# Nanobody substitutions against ribosomal protein bL17

The site on bL17, a protein of the bacterial large ribosomal subunit, poses a mixed chemical problem. A binder has to cover hydrophobic side chains on helices and loops, satisfy the backbone of an exposed strand, and accommodate the charged residues among them.

Target sequence: MKHGLKQRKLNRTSSHRLALLKNLSISLIKHETITTTTEKAKELRPFIEKLITKAKSDNLSNRKYILSKLFNNKEACQKLFSEISVQQKDRNGGYTRIIKKGNRFGDFAHTSIIQFVK

Starting nanobody: EVQLVESGGGVVQPGRSLRLSCAASGFTISDNSMHWVRQAPGKGLEWIGYIYGTGLTEYNPSLKSLVTISRDDSTNTLYLQMNSLRAEDTAIYYCAKESPTFLGPMGPGDADYWGKGTLVTVSS

Computed backbone of the complex, before any changes:
């Protein structure tokens, strides 16, 4: 019975991965462009774009949701609602672009810029 | 006015542990991507890892089991804990400050600021 719980193996890194995505999101919201590994930029894209879509509707439920995804960072949350979502008002997704920068460190990782589309 | 001063290097026997320190001044380490990098004799730079944000760490996969990066925000000090040291870990160890917009492996010569390094010699 316990041997059939293979689905839990994917969660070995899930708390670290979530913390990574939250930290990357705060940095991207603050600076509007960041550089990270291409793999992490690709993981960040759907995460941050969901927040932007929610931020288009400013209500208590959406503020609580976004704060929970940003370590309760009120500055990042406020910028998302007041600036970033407004800039993206006329878009339905595709709020970010990823620009590949090549390999910065041997065979370890490729890097990319991820930034908001203007 | 940015300064990074590494300390804690020296001669250590194989199998022992060592903690390096990097005292930072002129900026707040918790607002930046802080890295450790090493250079073994006759070799290129080898990225060890970084710490950023709420304490998010990432490491070079080949060194992940050997090292732990931490920081003390109240003293503005970065740490590298190394365990089970081997002769191949002999190197000059540098701390480096990177832009808060860079959250990934650091390449040769890409940091905003570097310390002068501290030598670690692992020998019997």
């Amino acid at each position: 019975m316990k041997h059939g719980l293979k689905q839990r193996k994917l969660n070995r890194t899930s708390s670290h991965r979530l913390a990574l995505l939250k930290n990357l999101s705060i940095s991207l919201i603050k600076h509007e462009t960041i550089t990270t590994t291409t793999e992490k930029a690709k993981e960040l894209r759907p995460f941050i774009e969901k927040l932007i879509t929610k931020a288009k509707s400013d209500n208590l439920s959406n503020r609580k949701y976004i704060l929970s995804k940003l370590f309760n960072n009120k500055e990042a949350c406020q910028k998302l609602f007041s600036e970033i979502s407004v800039q993206q008002k006329d878009r339905n997704g595709g709020y970010t672009r990823i620009i590949k920068k090549g390999n910065r460190f041997g065979d370890f990782a490729h890097t990319s810029i991820i930034q908001f589309v203007k | 006015e940015v300064q990074l001063v590494e300390s804690g290097g020296g001669v250590v026997q194989p199998g022992r542990s060592l903690r390096l320190s990097c005292a930072a001044s002129g900026f707040t380490i918790s607002d930046n991507s802080m890295h450790w990098v090493r250079q073994a004799p006759g070799k290129g730079l080898e990225w060890i890892g970084y710490i950023y944000g709420t304490g998010l760490t990432e490491y070079n996969p080949s060194l992940k089991s050997l090292v732990t990066i931490s920081r003390d925000d109240s003293t503005n000090t970065l740490y590298l804990q190394m365990n089970s040291l081997r002769a191949e870990d002999t190197a000059i160890y540098y701390c480096a400050k990177e832009s808060p917009t860079f959250l990934g492996p650091m390449g040769p010569g890409d940091a905003d600021y570097w310390g002068k390094g501290t030598l670690v010699t692992v020998s019997s």

Numbering is sequential along each chain, with no antibody scheme applied. All structures and binding effects are computed estimates that await experimental confirmation.

In the starting design, the first baseline, CDR3 residues Thr101 and Leu103 form backbone hydrogen bonds with target strand residue Thr35. In CDR2, Leu56 rests against target Leu20, and Glu58 forms a salt bridge with target Lys40.

1. p.Thr54Ser + p.Phe102Arg appears detrimental to predicted binding. In the baseline, CDR2 Thr54 hydrogen-bonds to target Asn23 and touches target Phe71, while CDR3 Phe102 lies against target Thr35 and Arg104. The mutant cannot be placed reliably. Repulsion between arginines is plausible, but the two substitutions are not separated.

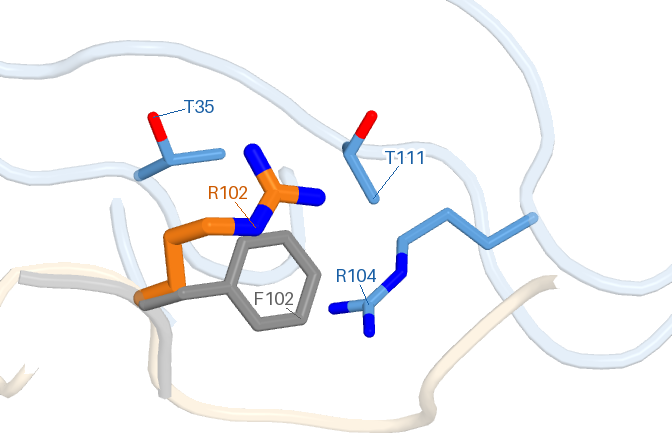
Binder p.Phe102Arg, with the old side chain gray, the new one orange, and target Thr35, Arg104 and Thr111 blue. These views use one predicted model apiece and draw its polar contacts as dashes; the text goes by what most predictions agree on, which may be fewer bonds.

2. The p.Thr54Ile + p.Gly107Arg mutant is set against the baseline, and its modelled binding is superior. Binder Ile54 gives up threonine's side-chain hydrogen bond but keeps the backbone bond to target Asn23 and the contact with target Phe71. In CDR3, where glycine only grazes the target, Arg107 lies against target Phe105 and Phe108 and hydrogen-bonds to the former's backbone. Binder Glu98 and Phe102 lose their contacts with target Arg104. Either substitution could supply the gain, and both enter the baseline.

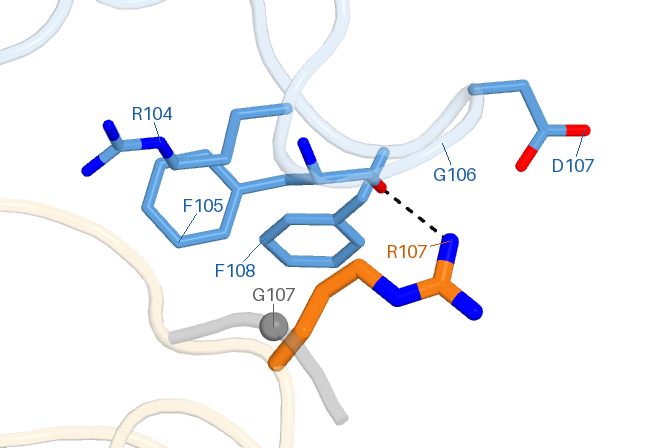
Binder p.Gly107Arg beside the target loop from Arg104 to Phe108.

3. Substitution p.Pro105Ile, standing against the baseline: predicted to underperform it by far. CDR3 Pro105 only brushes target Thr37, yet the mutant has no dependable binding geometry. The proline ring may matter because it restrains the loop's backbone.

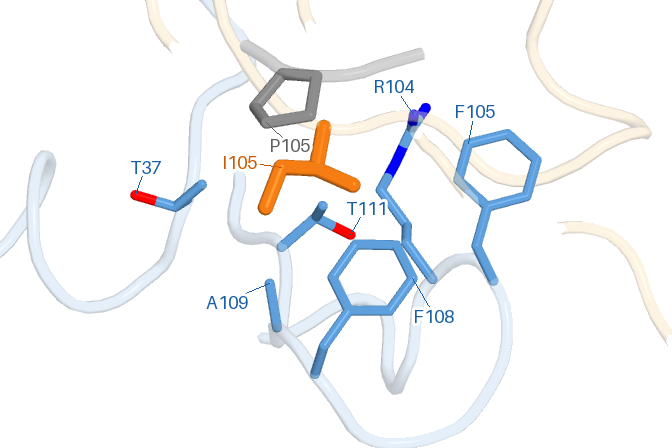
Binder p.Pro105Ile with target Thr37, Phe105, Phe108 and their neighbours.

4. Checked in silico, p.Tyr50Phe looks like a downgrade. CDR2 Tyr50 has marginal contact with target Lys40, and phenylalanine holds no steady contact. The binder shifts, gaining contacts with target Phe105 and Phe108 while losing packing against target Asn23 and Thr111. The hydroxyl may help set its orientation.

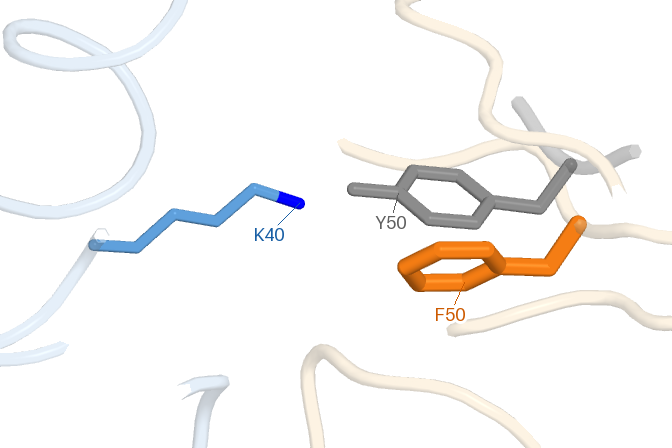
Binder p.Tyr50Phe near target Lys40.

5. Following p.Tyr52Trp + p.Pro105Ser, predicted binding is greatly reduced. CDR2 Tyr52 lies against target Asn23 and hydrogen-bonds to target Ser27, whereas the mutant yields no trustworthy pose. Tryptophan adds bulk and lacks the hydroxyl, and serine removes proline's restraint, so either could be responsible.

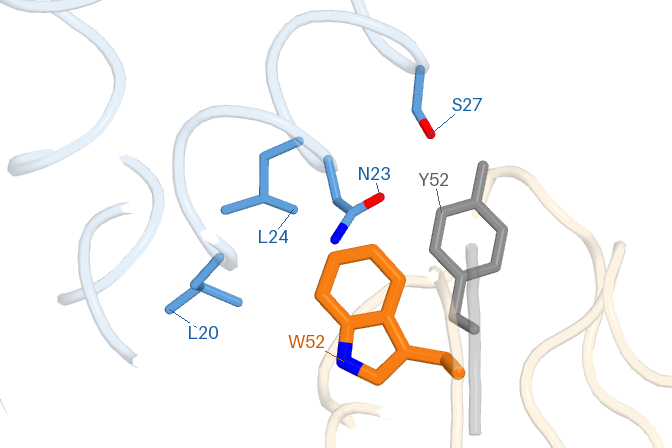
Binder p.Tyr52Trp with target Leu20, Asn23, Leu24 and Ser27.

6. p.Asp110Asn appears to harm computed binding. CDR3 Asp110 scarcely reaches target Phe105, and the similarly sized but neutral asparagine has no lasting target contact. The contacts do not explain the loss.

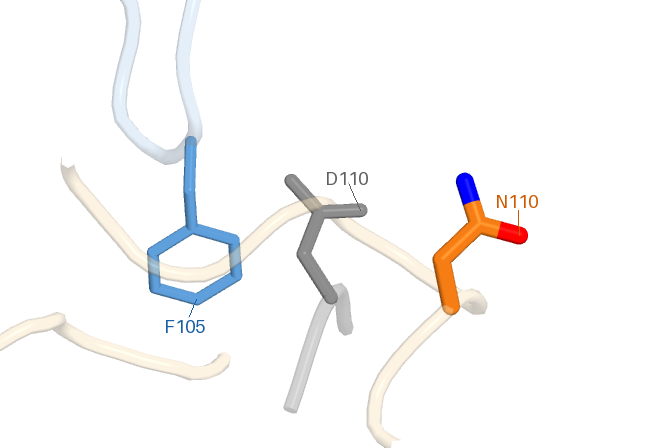
Binder p.Asp110Asn near target Phe105.

7. Set against the baseline, p.Thr101Tyr is far inferior in predicted binding. Binder Thr101 fits against target His31 and Ile34 while pairing with the backbone of target Thr35. No reliable complex emerges with tyrosine, whose ring may be too large for a position suited to a small, strand-favoring residue.

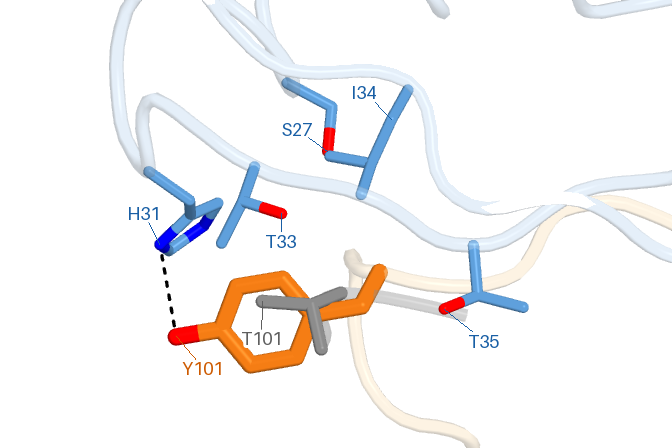
Binder p.Thr101Tyr with target Ser27, His31 and Thr33 to Thr35.

8. Substitution p.Phe102Met, as modelled, underperforms the baseline. Binder Phe102 contacts target Thr35 and Thr111, while methionine keeps the first and trades the second for target Arg104. The pose moves, restoring the salt bridge from binder Glu98 to target Arg104 but costing binder Tyr52 and Arg107 some packing. A rigid ring may seat CDR3 better than a flexible chain.

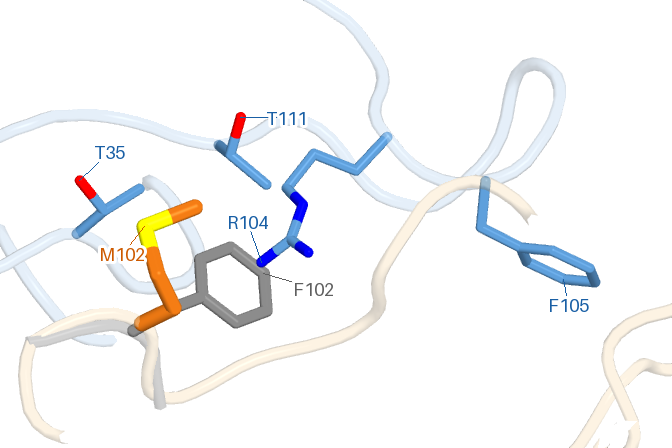
Binder p.Phe102Met with target Thr35, Arg104, Phe105 and Thr111.

9. On computational checking, p.Pro105Tyr looks like a step down. Proline's light touch on target Thr37 gives way to an uncertain placement of the binder. An aromatic ring apparently cannot replace proline either, consistent with a role in loop shape.

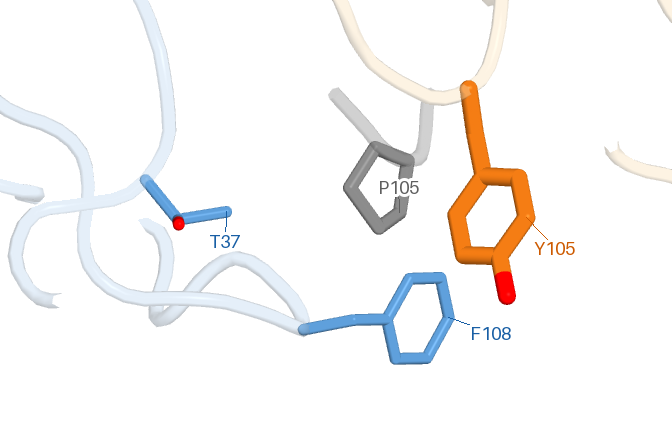
Binder p.Pro105Tyr with target Thr37 and Phe108.

10. Following p.Gly104Ala, predicted binding is enhanced. CDR3 Gly104 has no steady target contact, whereas alanine rests against target Thr36. Contacts from binder Phe102 to target Thr111 and from binder Arg107 to target Phe105 are lost. The added methyl may fill a small gap or stiffen the loop, and it joins the baseline.

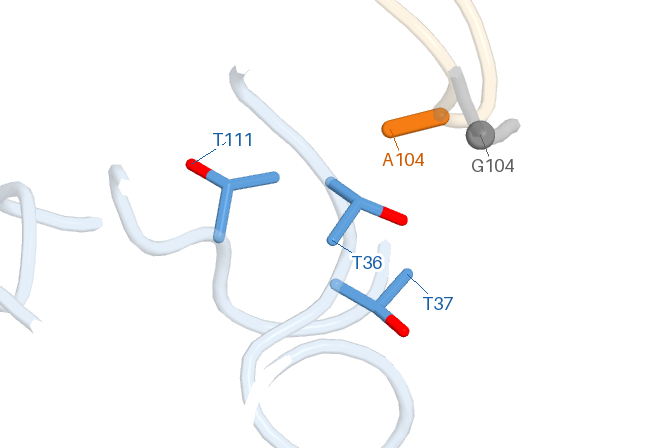
Binder p.Gly104Ala with target Thr36, Thr37 and Thr111.

11. p.Asp112Glu appears inconsequential for modelled binding. Neither acid engages the target steadily from this CDR3 position, so an extra methylene with the same charge presumably changes little. The baseline keeps aspartate.

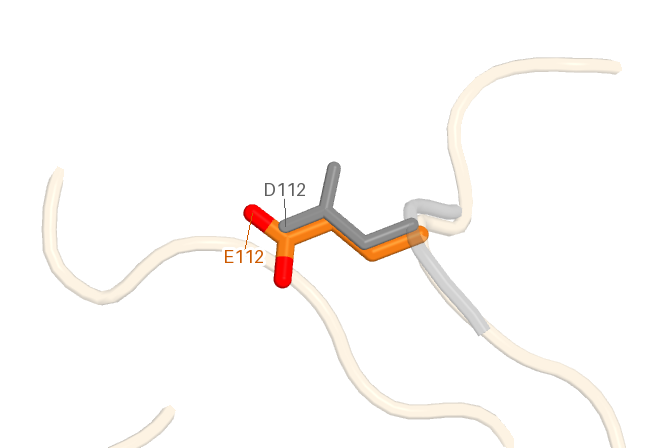
Binder p.Asp112Glu, with no target residue close enough to draw.

12. Compared with the baseline, the p.Leu56His mutant has far inferior computed binding. Binder Leu56 nestles against target helix residues Leu20 and Asn23, and the mutant finds no convincing pose. A polar, flat imidazole is probably a poor replacement in a leucine-to-leucine contact.

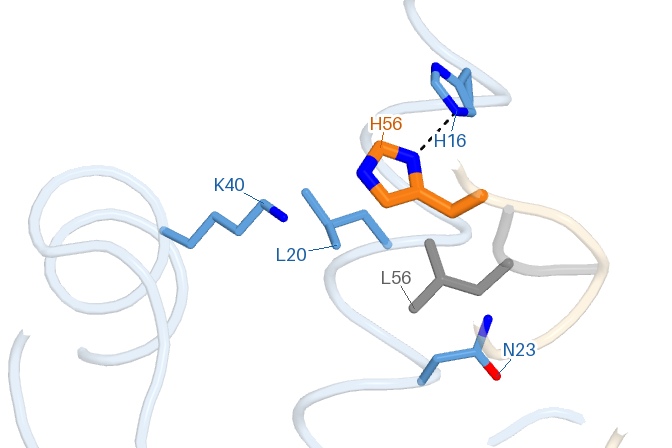
Binder p.Leu56His with target His16, Leu20, Asn23 and Lys40.

13. Substitution p.Glu98Ala, standing against the baseline: predicted to outperform it. Neither side chain holds a target contact from this CDR3 position, the original salt bridge being already gone. Binder Tyr52, Leu56 and Glu58 gain packing against target Leu24, Ala19 and Leu20 respectively, while binder Tyr52 and Pro100 lose contacts with target Ser27. Removing a charge with no target partner may let CDR2 settle against the helix. Ala98 is carried forward.

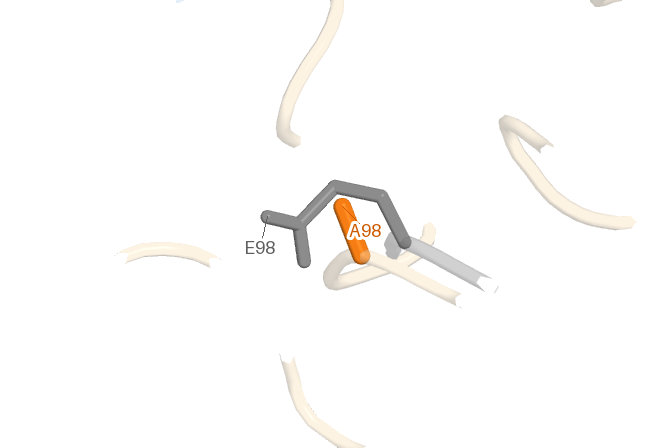
Binder p.Glu98Ala, with no target residue within drawing range.

14. Checked in silico, p.Thr101His looks like a severe downgrade. Histidine keeps the backbone pairing with target Thr35 and the contacts with target His31 and Ile34, but loses target Thr33. Despite some new contacts elsewhere, binder Tyr52 leaves target Asn23 and Leu24, and binder Ile54 loses its backbone bond to target Asn23. As with tyrosine, bulk here seems to disturb the wider interface.

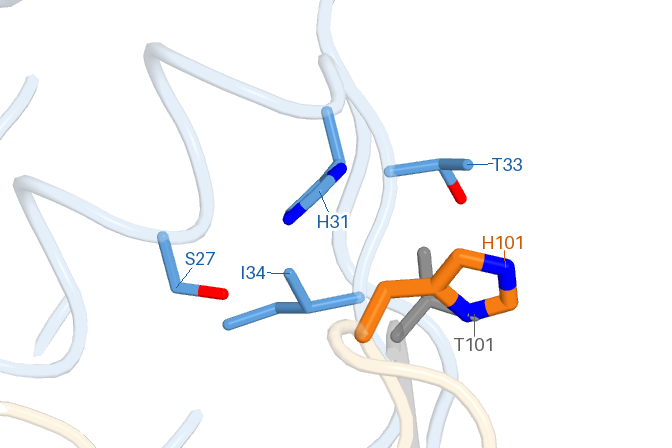
Binder p.Thr101His with target Ser27, His31, Thr33 and Ile34.

15. Following p.Tyr52Thr, expected binding is reduced. The tyrosine spans target Asn23 and Leu24, while threonine hardly reaches the former. Binder Ile54 also exchanges its backbone bond to target Asn23 for simple packing. Threonine is probably too short to cover this face of the helix.

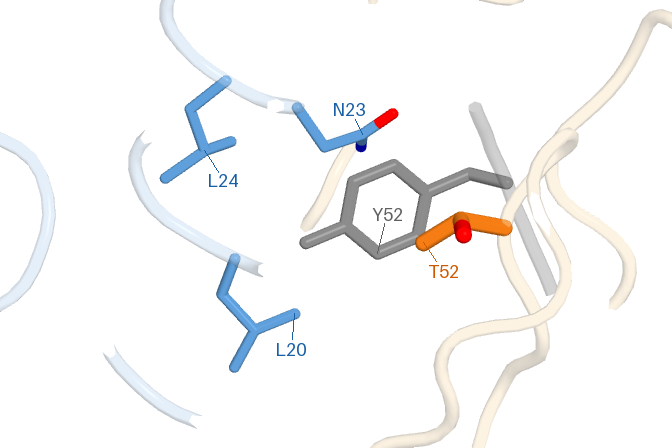
Binder p.Tyr52Thr with target Leu20, Asn23 and Leu24.

16. p.Arg107Asp appears detrimental to predicted binding. Binder Arg107 now lies against target Arg104 and Asp107, whereas the new aspartate touches target Phe105. Binder Tyr52 and Leu103 lose packing against target Leu24 and Ile34 respectively. A short acid may lack reach and be repelled by the target's aspartate.

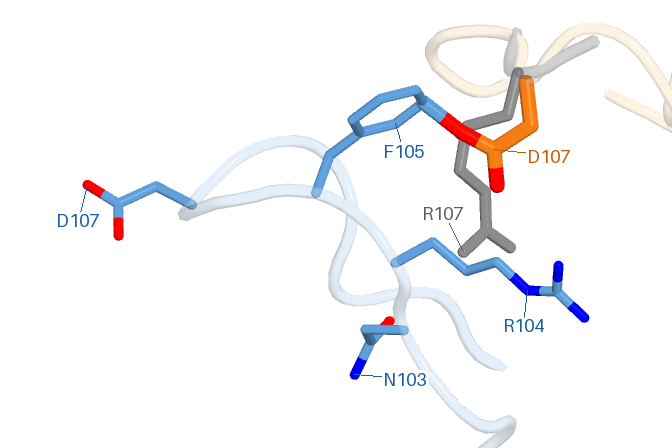
Binder p.Arg107Asp with target Asn103, Arg104, Phe105 and Asp107.

17. The p.Pro105Leu mutant is set against the baseline, and its modelled binding is far inferior. Proline only skims target Thr37 and Ala109, while leucine presses against target Phe108. Binder Arg107 gains a hydrogen bond to the backbone of target Gly102 and, with binder Pro108, reaches target Phe105. These added contacts do not explain the loss, which again suggests that proline shapes the loop.

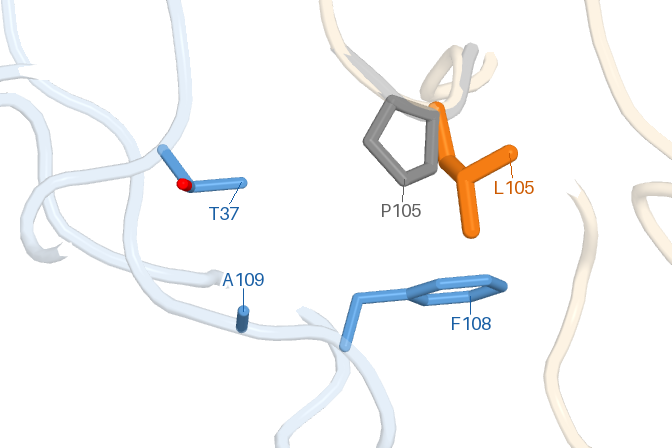
Binder p.Pro105Leu with target Thr37, Phe108 and Ala109.

The best design is mutant 13, carrying p.Thr54Ile + p.Glu98Ala + p.Gly104Ala + p.Gly107Arg. It is predicted to bind far better than the starting nanobody, with moderate confidence in the modelled interface.

Final sequence: EVQLVESGGGVVQPGRSLRLSCAASGFTISDNSMHWVRQAPGKGLEWIGYIYGIGLTEYNPSLKSLVTISRDDSTNTLYLQMNSLRAEDTAIYYCAKASPTFLAPMRPGDADYWGKGTLVTVSS

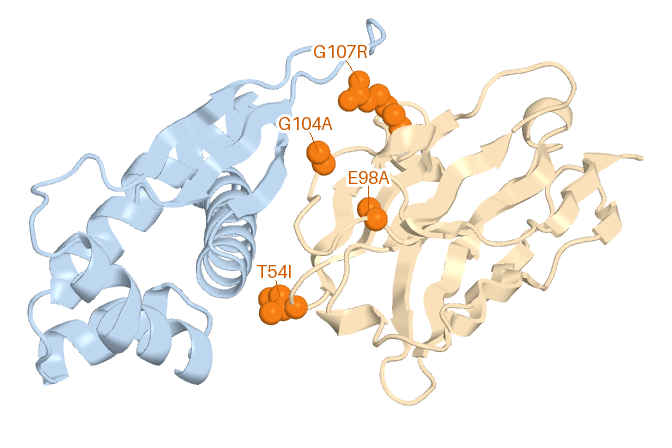
The final complex, with the target pale blue, the binder pale orange and the side chains that differ from the start as orange spheres.

The predictions favor a binder whose CDR3 pairs with the target strand at Thr35 through the backbones of Thr101 and Leu103. Along that binder segment they prefer compact threonine at 101, phenylalanine over methionine at 102, alanine over glycine at 104, and proline at 105 despite its sparse contacts. Facing the target loop, binder position 107 does better with arginine than with aspartate.

In CDR2, the favored design covers the target's Ala19 to Leu24 stretch with aromatic Tyr52 and aliphatic Leu56, and sets Ile54 against target Phe71. Salt bridges join binder Glu58 to target Lys40 and binder Asp31 to target Lys30. Among binder positions with little direct contact, the predictions favor alanine at 98 and keeping Tyr50 and Asp110. They disfavor bulky rings at 101, replacement of Pro105, histidine at 56, a short side chain at 52 and an acid at 107.